# A minibinder on the sheet of a Brevundimonas surface-adhesin E family protein

The binder covered a face of the target built mostly from β-strands, where threonines and aromatic rings lay among charged side chains, bordered by loops and a short stretch of helix. The target was a surface-adhesin E family protein from Brevundimonas, possibly a single domain of it, and the binder had 63 residues.

Target sequence: MNVWGLMMAGACLAAPAVAAAQEEVLTTEPPAAAGAASWRTLSRTSATIYLVDVGSIAEAEGVKSVRLARTTRNPPSGADREHTVEQYQFRCPANQWRVVRTEEFGADGATIDAWDEADSTWLDVPAETNMAYLKAVACGGDVPGGRAWPRLEDFLASDRS

Starting binder: MAKRRLTKWDKKRIASVLQNVPKYTKEEAAEEARAYSEFVAQRNLTPEDKKLVLRLIAILLSR

All structures and outcomes here were computed, not measured. Each design made one or two replacements in the best design so far and was compared with it.

## The loops and the first helix

The first design was Met1→His/Thr7→His. Met1 had grazed target Asp119 and Thr121, while Thr7 had rested on target Glu104 and Trp115. The predicted association seemed to deteriorate. No reliable pose emerged, and neither histidine could be singled out as the cause.

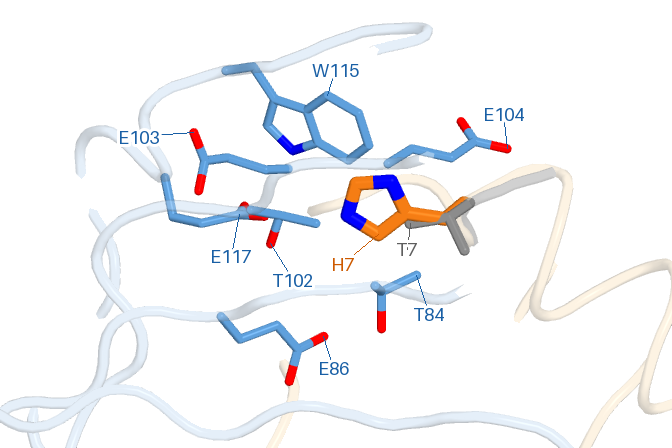
Thr7→His, laid onto the earlier pose near target Glu104 and Trp115, with the old side chain gray, the new one orange and target residues blue. Here and below, any dashes link polar atoms that lie close in one sampled model; the text goes by what most predictions agree on, which may be fewer bonds.

Gln42→Asp/Arg43→His altered the loop after the second helix. Gln42 had lain against target Trp97, and Arg43, though close to the like-charged target Arg70, had formed a salt bridge with target Glu86 and a hydrogen bond with Tyr88. This variant was predicted to bind less tightly. Its placement was uncertain, but a shift toward negative charge may have suited the area around Glu86 poorly.

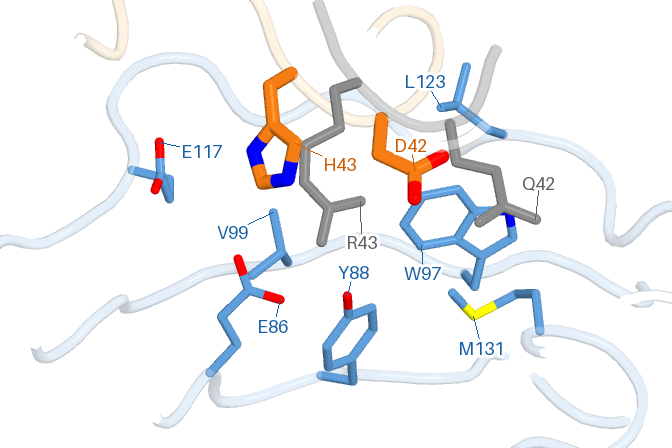
Gln42→Asp/Arg43→His, with target Glu86, Tyr88 and Trp97.

Arg13→Gln changed a first-helix residue that had held its positive charge near target Arg70. Under this replacement, the computed affinity moved sharply upward. Gln13 hydrogen-bonded to target Thr48, Thr72 and the backbone of Ala47, and packed against Thr72. The neutral amide probably both relieved repulsion and suited the hydroxyl-rich surface. This became the best design so far.

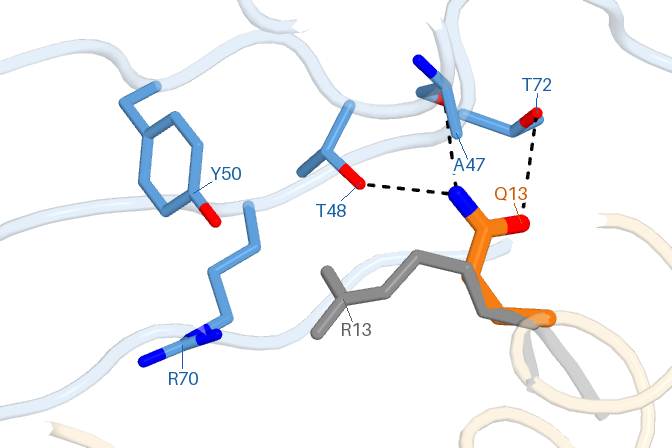
Arg13→Gln, with target Ala47, Thr48, Arg70 and Thr72.

Arg43→Leu removed another arginine near target Arg70, one that had also engaged target Glu86, Tyr88 and Val99. Predicted affinity went down. Leu43 only brushed target Trp97, although binder Arg4 took up a salt bridge with Glu86. Here the arginine's polar contacts apparently outweighed its repulsion, and Arg43 stayed.

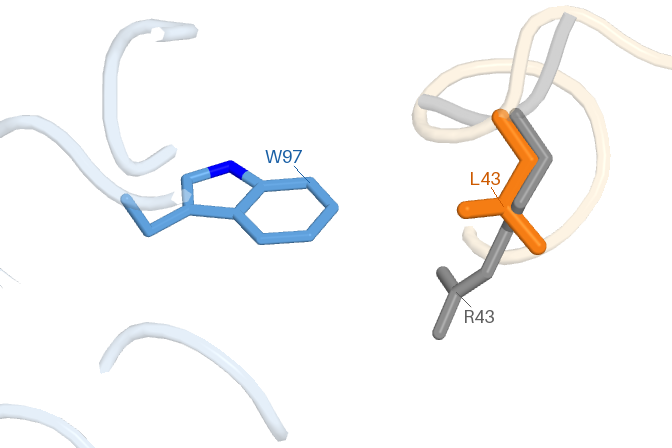
Arg43→Leu near target Trp97, with the old binder laid onto the new pose.

Arg4→Phe/Thr7→Tyr put aromatic rings in the N-terminal loop. Arg4 had packed on target Trp115 and paired with Glu117, and Thr7 had touched target Glu104 and Trp115. The modelled interaction suffered badly. Tyr7 kept those neighbours, but Phe4 found no lasting partner and the pose shifted. The lost salt bridge, the added bulk or both could have been responsible.

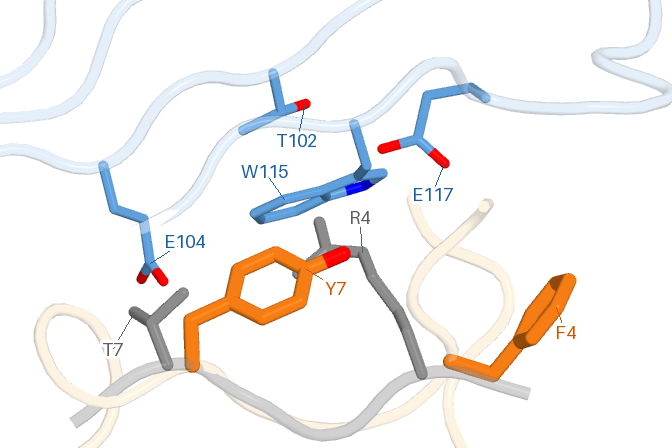
Arg4→Phe/Thr7→Tyr, with target Glu104, Trp115 and Glu117.

## The second helix and the N-terminal loop

In Ala2→Lys/Glu38→Pro, the alanine had made no stable contact, whereas the second-helix glutamate had packed on target Trp97, Thr129 and Met131, hydrogen-bonding to Thr129 and the Met131 backbone. The predicted association seemed to improve. Lys2 grazed target Trp115, and Pro38 lay on Trp97 and Met131 without the hydrogen bonds. Binder Arg4 also reached target Glu86 and Val99. Proline's nonpolar ring may have suited its neighbours, though this design alone could not divide the credit. Both replacements were carried forward.

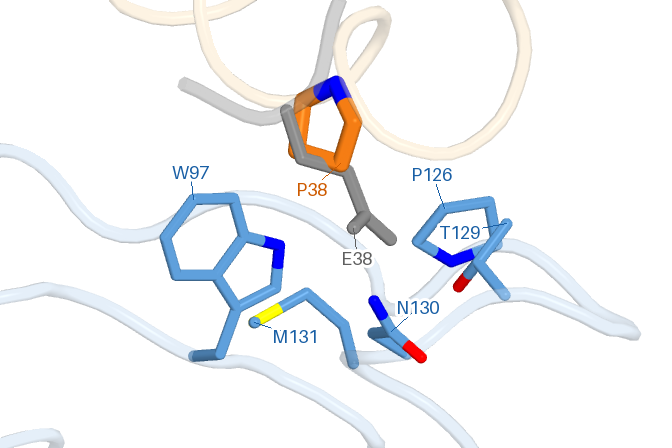
Glu38→Pro, with target Trp97, Thr129 and Met131.

Lys3→Tyr replaced a residue that had only just reached target Glu117. The variant was expected to bind less tightly. Tyr3 made no persistent contact, and binder Arg5 lost its salt bridge to target Asp113 and its packing on Trp115. Positive charge may have helped hold this loop beside an acidic surface.

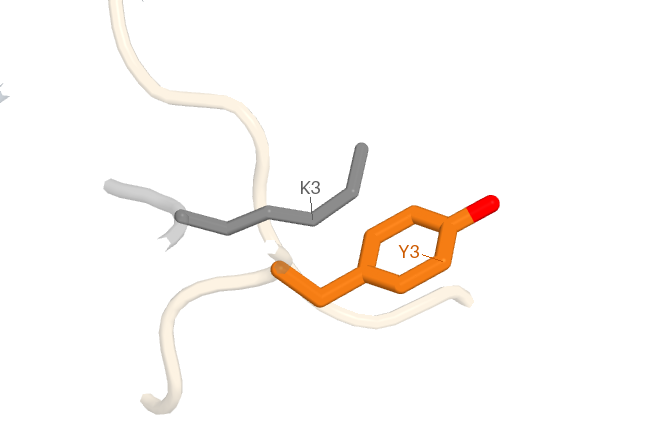
Lys3→Tyr, with no target residue close enough to be drawn.

Asp10→Glu/Ala35→Val enlarged a side chain in each helix. Asp10 had formed a salt bridge with target Arg70, and Ala35 had sat against target Tyr50. The computed affinity moved steeply downward, and the binder could not be placed with confidence. A longer acid might have misaligned the salt bridge, or branched valine might have crowded the tyrosine.

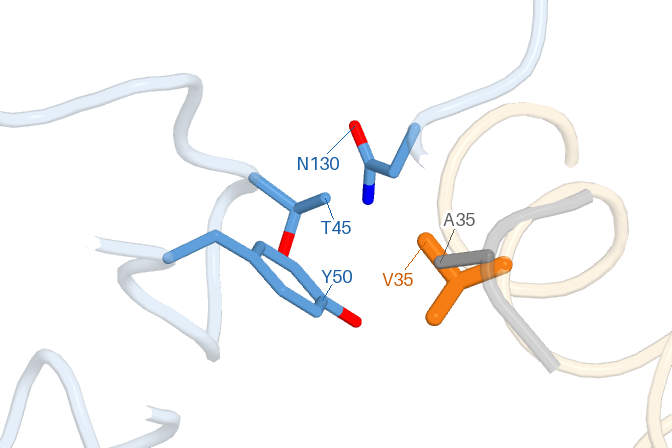
Ala35→Val, with target Thr45, Tyr50 and Asn130.

Pro38→Glu restored the original residue where proline had packed on target Trp97 and Met131, leaving Lys2 in place. Predicted affinity fell. Glu38 made hydrogen bonds along target Thr129, Asn130 and Met131 but did not pack on Trp97, and binder Arg4 lost target Glu86 and Val99. This comparison isolated a benefit of proline, which was retained; the glutamate's hydrogen bonds perhaps failed to repay the cost of shedding water.

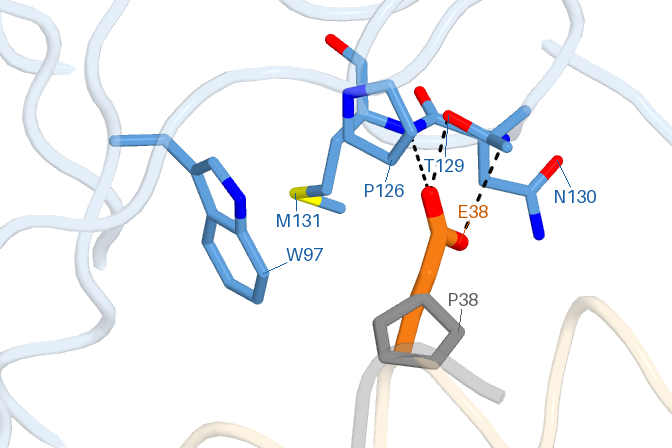
Pro38→Glu, with target Trp97, Thr129, Asn130 and Met131.

## The first helix around target Thr72 and Glu82

Lys12→Arg/Gln13→Asn kept the chemical character of both positions. Lys12 had paired with target Glu82, and Gln13 had bonded to target Thr48, Thr72 and the Ala47 backbone. The modelled interaction was essentially unaffected. Arg12 bridged to both target Asp80 and Glu82, while the shorter Asn13 held only Thr48. A gain may have offset a loss, or both changes may have been neutral. Neither was kept.

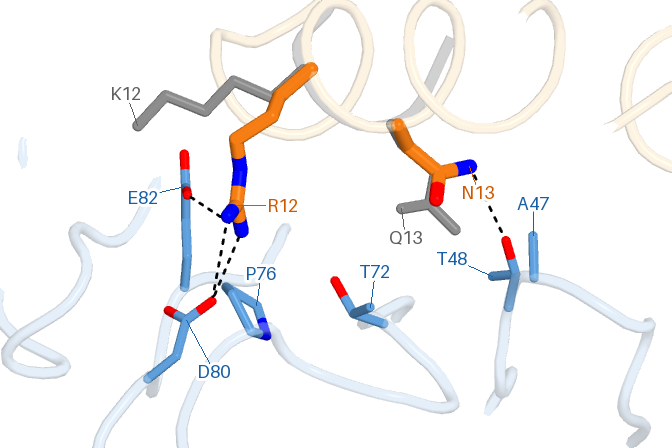
Lys12→Arg/Gln13→Asn, with target Thr48, Thr72, Asp80 and Glu82.

Trp9→His shrank a ring that had spread over target Arg70, Thr71, Thr72, Glu82 and His83. The predicted association seemed to deteriorate greatly. His9 kept these contacts except for Arg70. The broad indole probably mattered because it buried more surface and offered an aromatic face to the arginine.

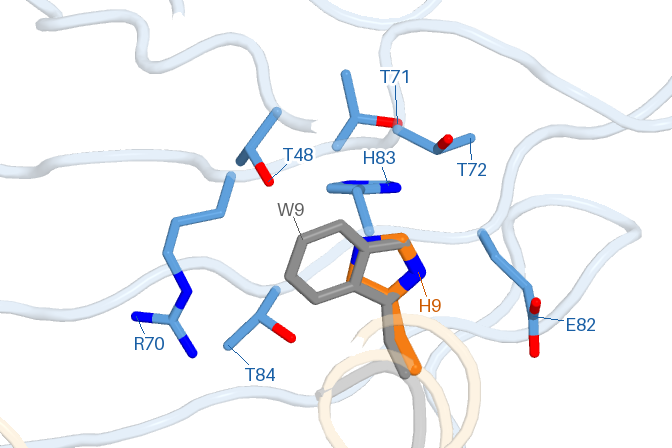
Trp9→His, with target Arg70, Thr71, Thr72, Glu82 and His83.

## The edge at target Thr129

Arg34→Tyr changed a second-helix residue that had skimmed target Glu128. This variant was predicted to bind less tightly. Tyr34 nevertheless hydrogen-bonded to the Glu128 backbone and packed on target Thr129, so the contacts did not explain the result.

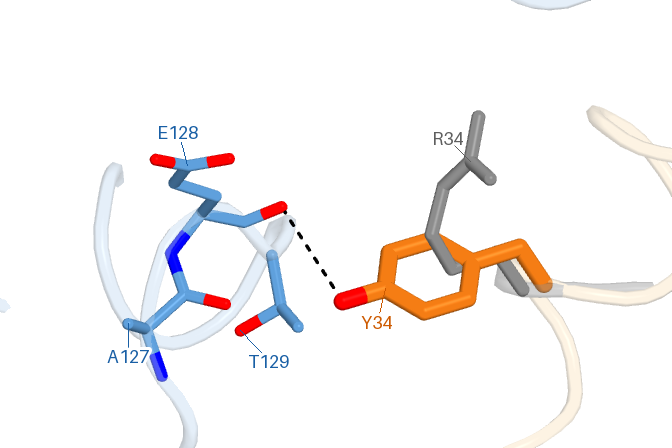
Arg34→Tyr, with target Ala127, Glu128 and Thr129.

Arg34→Met/Thr46→Asp replaced the same arginine, together with a binder loop threonine that had no regular target partner. The computed affinity moved upward. Met34 packed on target Thr129, and Asp46 remained free of stable contacts. Since tyrosine had also reached Thr129, that contact alone was an insufficient explanation. Methionine's flexibility or the aspartate's charge might have helped, but their effects were not separated. Both entered the best design so far.

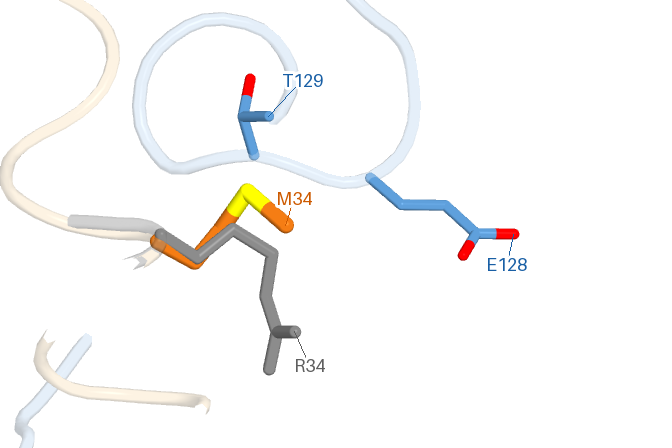
Arg34→Met, with target Glu128 and Thr129.

## Polar contacts across the sheet

Arg4→Leu/Glu32→Leu removed two charges. Arg4 had bridged target Glu86 and Glu117 and packed on Val99, while Glu32 had hydrogen-bonded to target Thr45 and the backbone of Ser46 and Ala47. Predicted affinity dropped steeply, and no trustworthy pose remained. Leucine side chains could supply neither set of polar bonds, although the share of each loss was unknown.

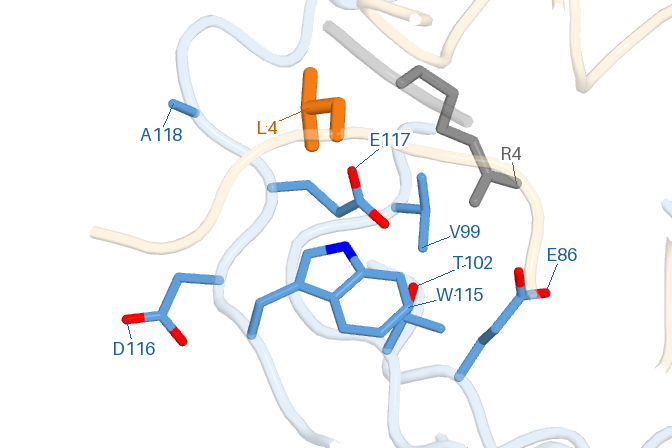
Arg4→Leu, with target Glu86, Val99 and Glu117.

In Arg5→Trp/Gln42→Thr, the arginine had by then only grazed target Trp115, and the glutamine had packed on target Trp97 and Leu123. The modelled interaction suffered severely. Trp5 settled on Trp115, but Thr42 scarcely reached its neighbours. The shorter side chain at 42, or the lost charge at 5, may have cost more than the aromatic contact returned.

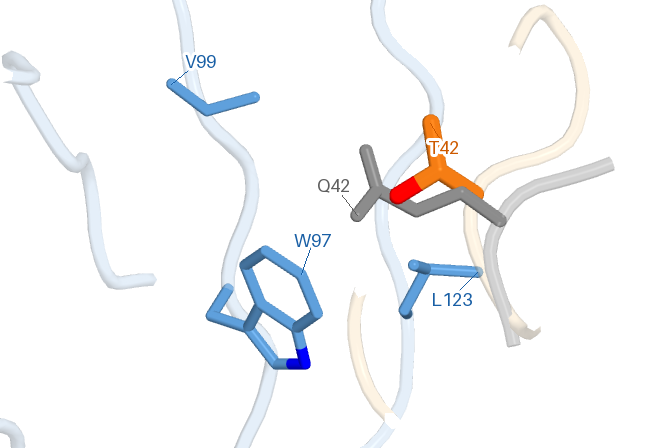
Gln42→Thr, with target Trp97, Val99 and Leu123.

Asp10→Ile replaced the first-helix acid that had paired with target Arg70. The predicted association seemed to deteriorate markedly. Ile10 made no lasting contact, the pose shifted, and binder Arg4 lost target Glu86 and Val99. The salt bridge had probably helped position the binder as a whole.

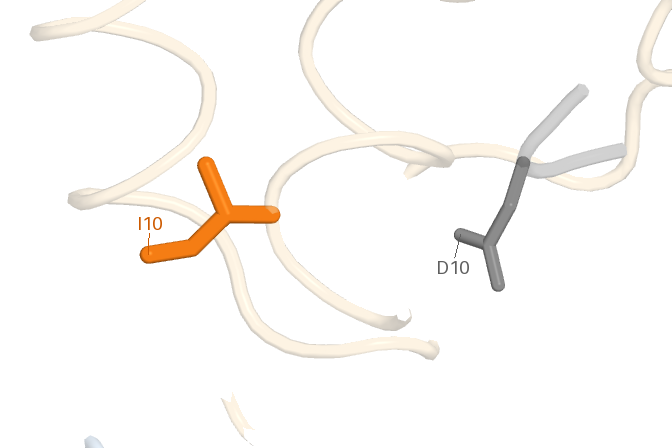
Asp10→Ile, with the old binder laid onto the new pose and no target residue close enough to be drawn.

## What the surface asked of a binder

The best design overall carried Ala2→Lys, Arg13→Gln, Arg34→Met, Glu38→Pro and Thr46→Asp. Its interface was modelled with confidence, and its predicted binding was far stronger than that of the starting binder.

Final binder: MKKRRLTKWDKKQIASVLQNVPKYTKEEAAEEAMAYSPFVAQRNLDPEDKKLVLRLIAILLSR

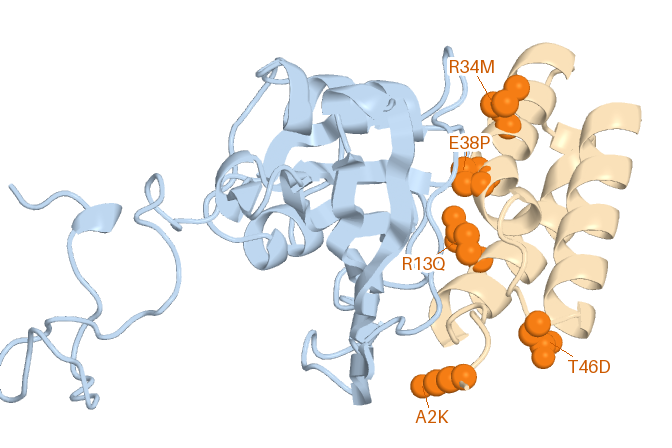
The final complex, with the target pale blue, the binder pale orange and the side chains that differ from the start as orange spheres.

Around target Arg70, the predictions favored a broad aromatic ring at binder position 9, aspartate at 10 and a neutral amide at 13 facing target Thr48 and Thr72. They also favored proline at 38 against target Trp97, lysine over tyrosine at 3, and arginine over leucine at 43, although Arg43 was not among the final contacts.

Paired replacements gave less certain support for a positive side chain at binder position 12 beside target Glu82, arginine at 4 between target Glu86 and Glu117, and glutamate at 32 on the target loop from Thr45 to Ala47. The same caution applied to small residues at 7 and 35, glutamine at 42, and methionine at 34 with aspartate at 46.

The predictions argued against arginine at 13, a smaller ring at 9 and the exchange of salt-bridging residues for hydrophobic ones. Added contacts were no guarantee of better predicted binding, as Tyr34 and the restored Glu38 showed.